# Fitting a minibinder to a Photorhabdus RCC1 domain

The target, an RCC1 domain-containing protein from Photorhabdus: MNQNDDFSLNGDTLIYQPYYYGVTIDNYSRRSTPIISNAITTVMLLQNGSMISWGGNGTKVPPEIAKLQDIVSISVTRYAFAALRANHSVVVWGHEDYGGQIPPEIAQLQDIVSISATSGAFAALRSNRSVVAWGIQSGGQLPPTIAKLQDIVSLSATDSAFSALRANRSVVGWGEGGWGYIPPEIAQLNDIVSLSATDFAAFAGLRADGSVVCWGGREGGIPSEIAKLKDLVSLSPAGNCAFAALRANGSVVAWGLQGLNVQVPPGIARLQDIVSLSSSGRSFSVLRENGERLAWDVGNDNIVHSEYDD

The starting binder, 72 residues in three helices: SREEYIKREIERFQNKIEKVEKKLEKSTDEEKRFIHKDQLAHAYFKFAFFLFMNGVLGDLYKKVLAMYKYYR

In silico complex, binder last:
């Protein structure tokens, strides 16, 4: 288990990136066995659609839920779990205030297609393109204007807030304090094609012209040389405070909070044959045309090669 | 203003922490106490990171970082 401090000290000053436990935004496959952790427990989704749990001082999967063999994905808040079933319904367990208790009207639904989570709330996208939410009030109670929408196509979440992409390519947001606020200049856009979010606080939107906008946390401040780009094809967040983006010419760029070293290592920054970009935790990885996979941690110039057939 | 935003967020963090500290003080159940201590660690972590991101690195930051390490 990695229990390294998120901070290093030079005197009393934070120098290192913070480490945040247990939230996975897009880590799902029906053909894989995902392992998902929050602050209290680790849960594994088995190939037969059932779940097992271990570790921490956590709440075990309740017996009535442990019997199920049709679980297709698991989402977590810091202290609770939501499992999406093959019949498009949701079961929950864990801390009631953090989404471990689901309102009966939501529990009855059989048209849930995806679930996103903050540290304290779940939001679920329905097949009619509306959203329901539960958990702590600030994320789990939808503003009425958002609750009425029937054109939501995707959700994204940080630790404290949600953003939703509408079919008209605009975005709306909600959440704790001011963390879900979308500045008017971004809220009026009608060409957002995809959303991404860091684990902490920043959202990014890829625009149809290949440019990017960011809002939310300060780690979303885009350097001017990146803000000019019109050839971005995908975004991938580092889990804590950075983004990377794949360019159409096969190169990658990264940005984030300037006090943290978020630069792409020189050995990777010079490449122009990258075909995909992904992230896990504080790591980015790239796949080259030749099949080589390279990875690095935010704040570290060391490149890890993932080829192991040698 | 940015200064007013930072001030309001500091107050919001402090209020949230105070509420959880009161719950921890009243709690005798071991599982609830574990959750409240983790809530404090998480809140102090977010608070420290917020202060760091916004360049508020004085005595408040040092205290908040110390409290994060205490509850971690």
């Amino acid at each position: 288990m990695n229990q390294n401090d998120d901070f290093s000290l030079n005197g009393d000053t934070l120098i290192y990136q913070p480490y945040y436990y247990g939230v996975t935004i897009d880590n799902y496959s029906r053909r894989s066995t995902p392992i998902i952790s929050n602050a209290i427990t680790t849960v594994m989704l088995l190939q037969n659609g059932s779940m097992i749990s271990w570790g921490g001082n956590g709440t075990k999967v309740p017996p009535e839920i442990a019997k199920l063999q049709d679980i297709v994905s698991i989402s977590v808040t810091r202290y609770a779990f939501a499992a999406l079933r093959a019949n498009h319904s949701v079961v929950v367990w864990g801390h009631e205030d953090y989404g471990g208790q689901i309102p009966p009207e939501i529990a009855q639904l059989q048209d849930i297609v995806s679930i996103s989570a903050t540290s304290g709330a779940f939001a679920a996208l329905r097949s009619n393109r509306s959203v329901v939410a539960w958990g702590i009030q600030s994320g789990g109670q939808l503003p009425p204007t958002i609750a009425k929408l029937q054109d939501i196509v995707s959700l994204s979440a940080t630790d404290s807030a949600f953003s939703a992409l509408r079919a008209n390519r605009s975005v709306v947001g909600w959440g704790e304090g001011g963390w879900g606020y979308i500045p008017p200049e971004i809220a009026q856009l009608n060409d957002i094609v995809s959303l991404s979010a860091t684990d902490f606080a920043a959202f990014a939107g890829l625009r149809a012209d290949g440019s990017v906008v960011c809002w939310g946390g300060r780690e979303g401040g885009i350097p001017s040389e990146i803000a000019k780009l019109k050839d971005l094809v995908s975004l991938s967040p580092a889990g804590n405070c950075a983004f990377a983006a794949l360019r159409a010419n096969g190169s990658v760029v990264a940005w984030g909070l300037q006090g943290l070293n978020v630069q792409v290592p020189p050995g990777i920054a010079r490449l122009q044959d990258i075909v995909s970009l992904s992230s896990s935790g504080r790591s980015f990885s790239v796949l080259r045309e030749n099949g080589e996979r390279l990875a690095w941690d935010v704040g570290n110039d060391n490149i890890v090669h993932s080829e192991y057939d040698d | 203003s940015r200064e007013e935003y930072i001030k309001r967020e500091i107050e919001r963090f402090q209020n949230k922490i105070e509420k959880v500290e009161k719950k921890l003080e009243k709690s005798t159940d071991e599982e609830k106490r574990f959750i409240h201590k983790d809530q404090l660690a998480h809140a102090y972590f977010k608070f420290a990171f917020f202060l760091f991101m916004n360049g508020v690195l004085g005595d408040l930051y040092k205290k908040v970082l110390a409290m994060y390490k205490y509850y971690r």

The site is mostly loops, with aromatic residues (Y79, W179, F200) set among charged ones (R78, D159, E176). The binder lays helix 2 across them, flanked by helices 1 and 3. All structures here, and all calls on whether binding rises, falls or holds, come from computation rather than experiment. Each design edits the best binder so far, which I call the template.

## The charged contacts

With K16E/K69R, the binder is predicted to hold the target about as tightly as before. On helix 1, K16 trades its salt bridge to the target's E176 for a like-charge encounter. On helix 3, R69 fails to keep lysine's bridge to the target's D5. Both bridges look dispensable, perhaps because water weakens exposed ion pairs. The template stays.

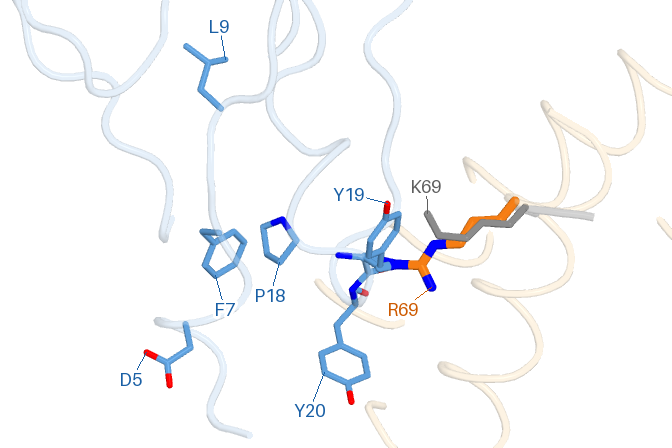
K69R near the target's D5 and F7, with the old side chain gray, the new one orange and target residues blue. Each close-up shows one of several predicted models, with close polar atoms joined by dashes; some don't hold up in repeat predictions, and the text doesn't count them.

With R12I/K46E, predicted binding weakens sharply. The binder's R12 and K46 both formed salt bridges to the target's E176, and K46 also bonded to D159 and S160. The variant cannot be placed reliably on the target and is dropped. An acid facing that acidic patch is a plausible cause, though losing R12 may matter too.

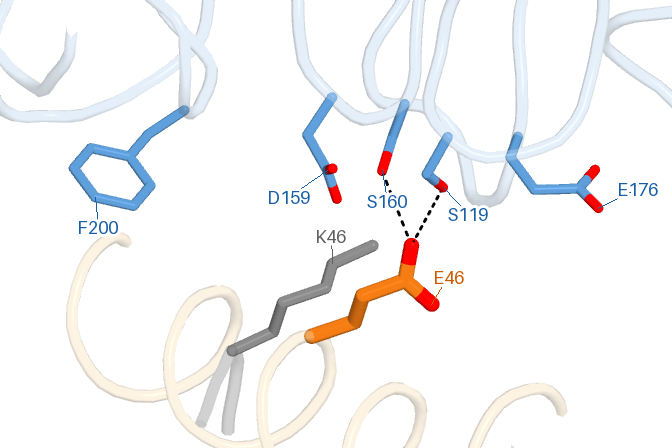
K46E beside the target's D159, S160 and E176.

## The end of helix 2 and neighboring helix 3

Here's what F13L/S27T/F45Y/M53A does in the model: it raises affinity. On helix 2, Y45 rests against the target's F7 and F200, and its new hydroxyl hydrogen-bonds to N240. A53 still touches the target's R218 but gives up methionine's backbone hydrogen bond and L257 contact. L13 loses hold of the target's W179, while loop position 27 stays off the interface. The tyrosine is an appealing explanation, but no edit is isolated. This becomes the template.

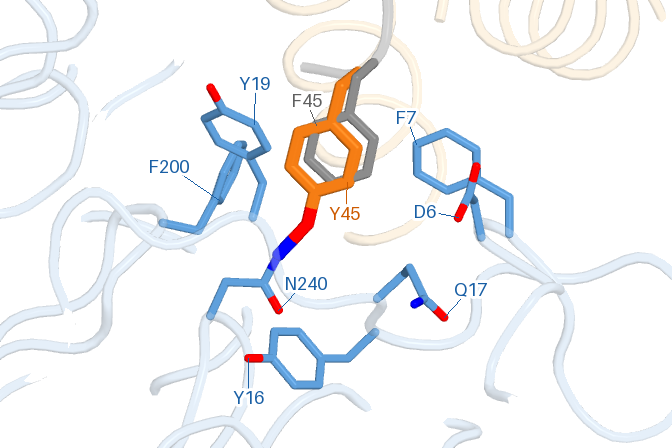
F45Y with the target's F7, F200 and N240.

The F52L variant is expected to bind more tightly than the template. Near the end of helix 2, leucine keeps phenylalanine's contacts with the target's L9 and L257 but lets go of L14. The binder's K46 also gains contact with the target's W179. A smaller hydrophobic side chain may let the helix settle more comfortably. This edit is carried forward.

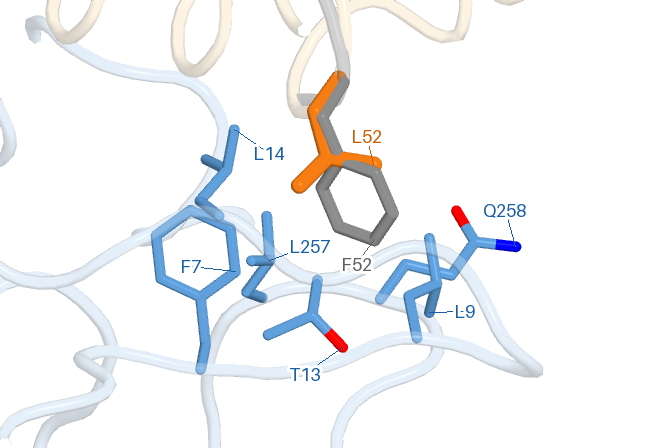
F52L among the target's L9, L14 and L257.

Predicted affinity after Y45D/Y61N/L65K/Y68L: greatly reduced. The binder's D45 loses the hydrogen bond to the target's N240. On helix 3, N61 and K65 lose touch with the target's D12 and L14, and L68 moves from L14 and I15 to F7. The whole binder shifts, possibly because so much nonpolar surface has gone. I keep the template.

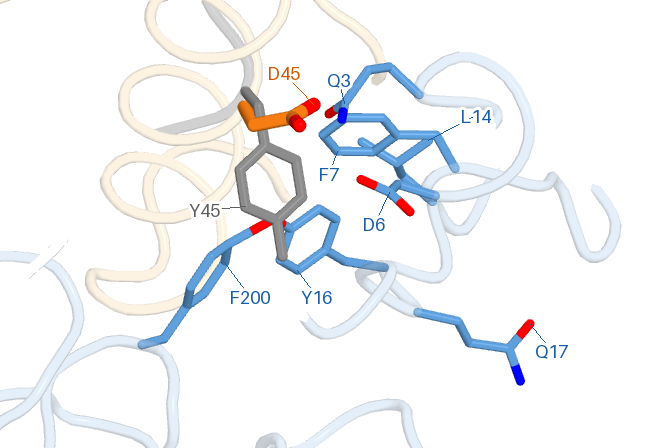
Y45D near the target's L14, Y16 and F200.

As I read the prediction, K7E/Y68L is a non-event for binding. Binder position 7 makes no lasting contact with either charge. L68 only grazes the target's I15, where tyrosine lay against L14 and I15. That ring seems optional, so Y68L alone probably doesn't explain the previous loss. The template is unchanged.

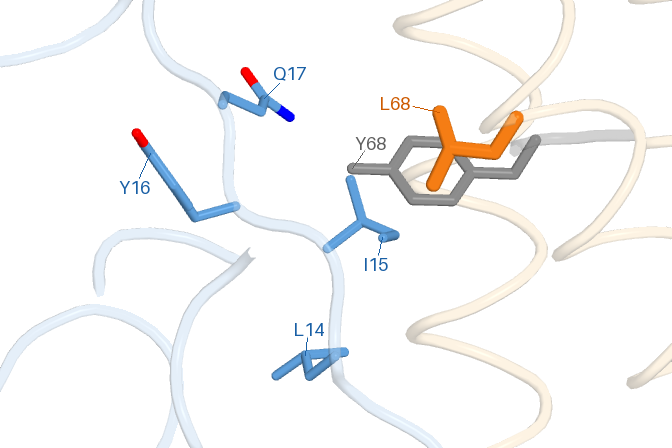
Y68L alongside the target's L14 and I15.

## Along helix 2

With D38E/A41V, the modelled binder appears to grip less tightly. E38 keeps aspartate's salt bridge to the target's R78 and hydrogen bond to Y79, and adds contact with A39. Binder position 41 stays clear of the target. Farther along, the binder's F49 loses the target's E219, but the contacts offer no clear explanation. Neither edit is kept.

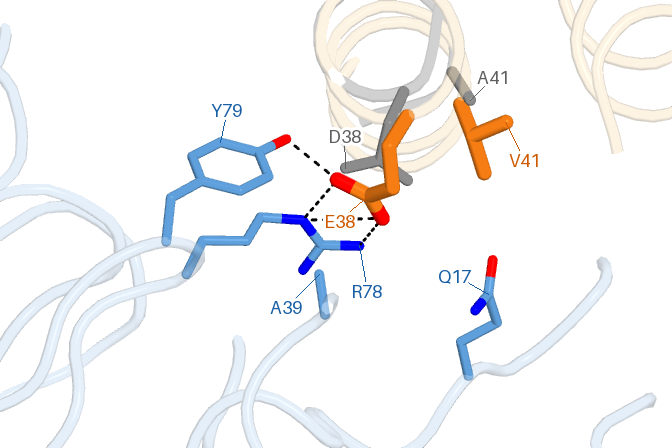
D38E/A41V near the target's A39, R78 and Y79.

With E9A/L52E/A53H/Y61W, computed binding falls steeply. The binder's E52 leaves the target's L9 and L257 for a salt bridge with R218, and H53 leans on W179. A9 and W61 lose their predecessors' contacts with the target's W179 and D12. The binder moves, breaking its R12 bridge to the target's E176. The new ion pair apparently cannot pay for all this, and the template stands.

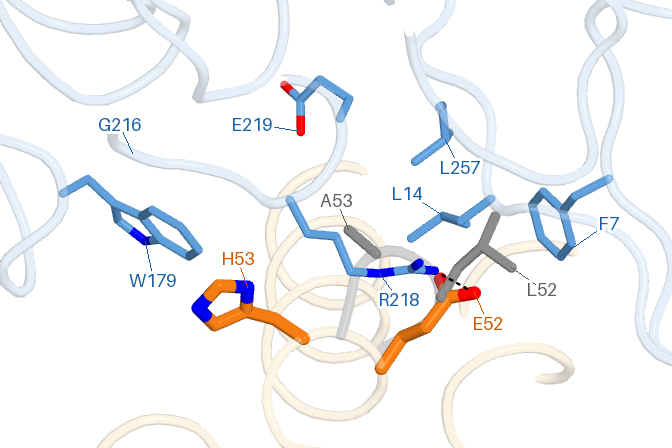
L52E/A53H with the target's W179, R218 and L257.

Here's what H42E/K46R/F49L/F50V does to predicted affinity: it lowers it drastically. In the template, H42 hydrogen-bonds to the target's D159, K46 bridges D159 and E176, F49 nestles against F200 and L257, and F50 meets W179. The variant has no dependable bound position and is set aside. Shrinking the rings and putting an acid near the target's D159 could both hurt, so I can't judge R46 alone.

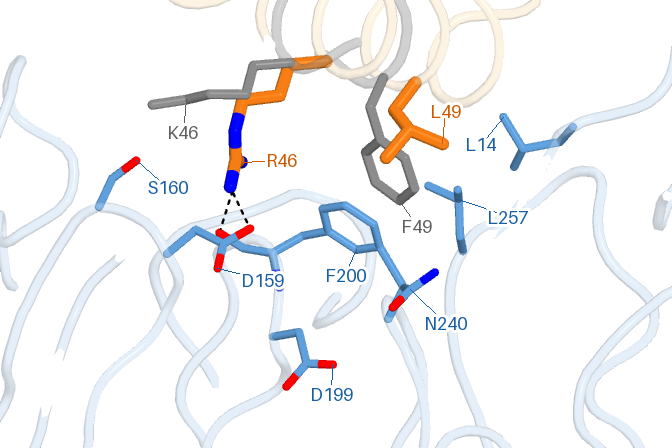
K46R/F49L near the target's D159, F200 and L257.

The A41D/L52Q variant is predicted to bind less tightly than the template. Binder position 41 again makes no contact. Q52 keeps the target's L257, swaps L9 for T13 and hydrogen-bonds to the backbone of L14. Meanwhile, the binder's Y45 and F49 both lose the target's N240. A polar group may suit this leucine-rich spot poorly, though D41 could contribute. The template stays.

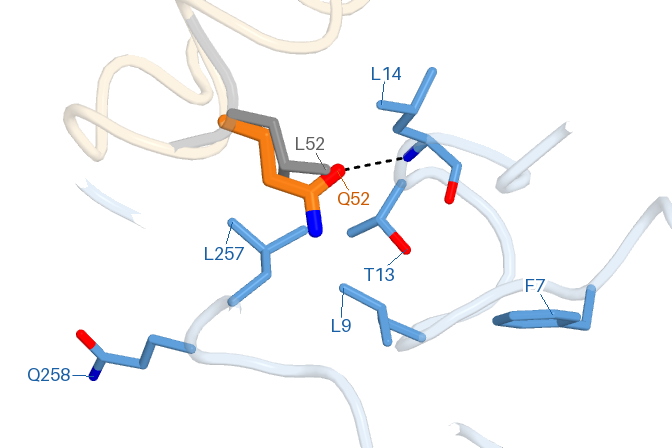
L52Q among the target's L9, T13, L14 and L257.

## Behind and around the binding face

Predicted affinity after F47L/V64A: improved. Neither binder position, on helices 2 and 3 respectively, has a steady target contact before or after. The binder's E9 does gain a hydrogen bond to the backbone of the target's G178. Smaller side chains might adjust how the helices sit together, but that is a guess. This is the new template.

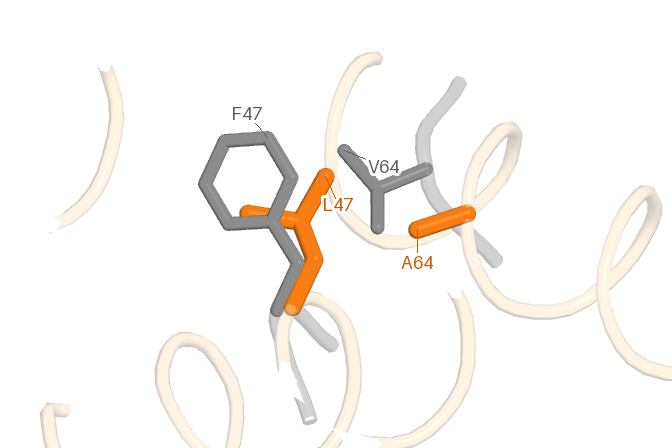
F47L/V64A, with no target residue close enough to draw.

The way I read the model, R12K/Y45K/A53I/L65P is a heavy loss for binding. The binder's K12 lacks arginine's bridge to the target's E176, and K45 abandons F200 and N240. I53 gains a backbone hydrogen bond to the target's R218, yet the binder shifts. P65 loses leucine's faint contacts and, being a proline, may disrupt helix 3. None of these edits is kept.

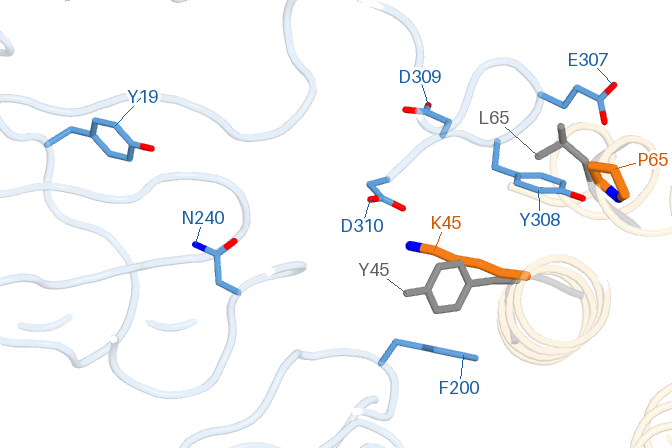
Y45K/L65P with the target's Y19, F200 and N240.

With L13M, the binder appears in the model to bind about as tightly. In the current template L13 rests against the target's W179, and methionine does likewise. Either nonpolar chain seems adequate beside that ring, so leucine stays.

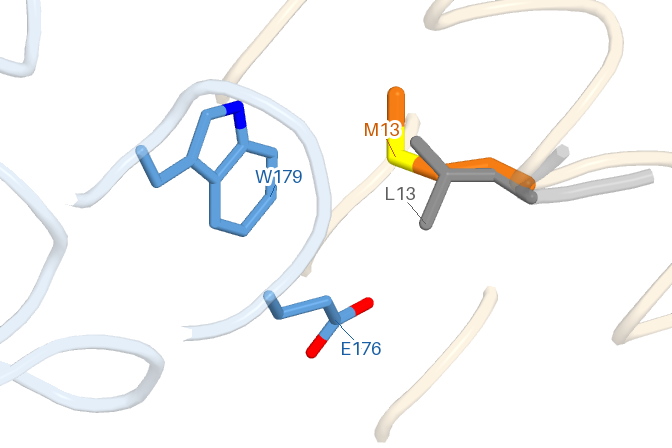
L13M beside the target's E176 and W179.

With K16Y/Q39M/Y45F/Y61L, predicted binding weakens greatly. The binder's Y16 exchanges the bridge to the target's E176 for a hydrogen bond to Y98, while M39 loses glutamine's bond to Y98. F45 still meets the target's F200 but has no hydroxyl for N240, and L61 loses a slight contact with F7. Since K16E was tolerated, I suspect the polar groups lost at 39 and 45, though neither is tested alone. The template holds.

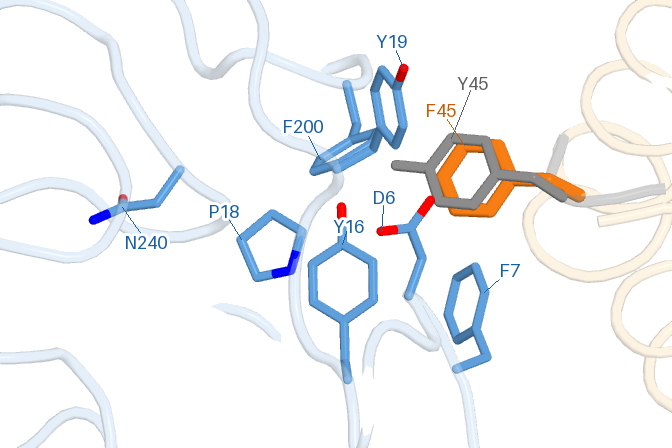
Y45F near the target's Y16, F200 and N240.

## What this target wants

The best design carries F13L/S27T/F45Y/F47L/V64A/F52L/M53A. It has a confidently modelled interface and is predicted to bind far better than the start.

Its sequence: SREEYIKREIERLQNKIEKVEKKLEKTTDEEKRFIHKDQLAHAYYKLAFFLLANGVLGDLYKKALAMYKYYR

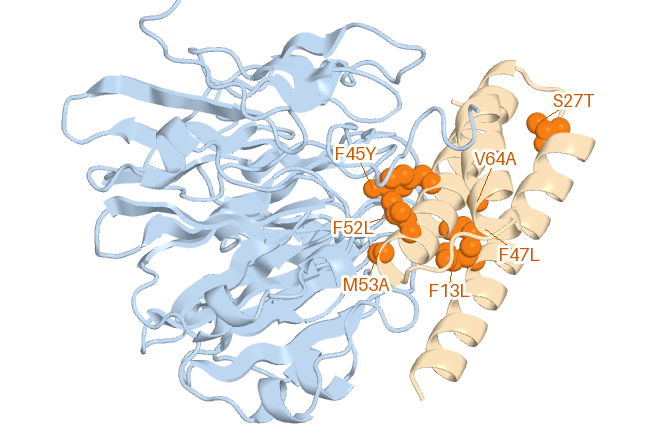
The final complex, with the target pale blue, the binder pale orange and the side chains that differ from the start as orange spheres.

The predictions favor an interface carried by helix 2. The binder's D38 and Q39 supply polar partners for the target's R78, Y79 and Y98. Its H42 and K46, helped by R12 on helix 1, face the target's acidic D159 and E176. Aromatics at binder positions 45, 49 and 50 cover the target's F200 and W179, with tyrosine at 45 also reaching N240. Most of these preferences rest on grouped edits.

The cleanest evidence favors leucine over phenylalanine at binder position 52, beside the target's L257, and allows leucine or methionine at 13. Smaller side chains at 47 and 64 help as a pair, while 7, 16, 68 and 69 tolerate the edits in the neutral designs.

The predictions argue against acids at 42 or 46, charge at 45, polar residues at 52 and proline in helix 3. An added salt bridge or hydrogen bond is no guarantee of better predicted binding when the central contacts slip.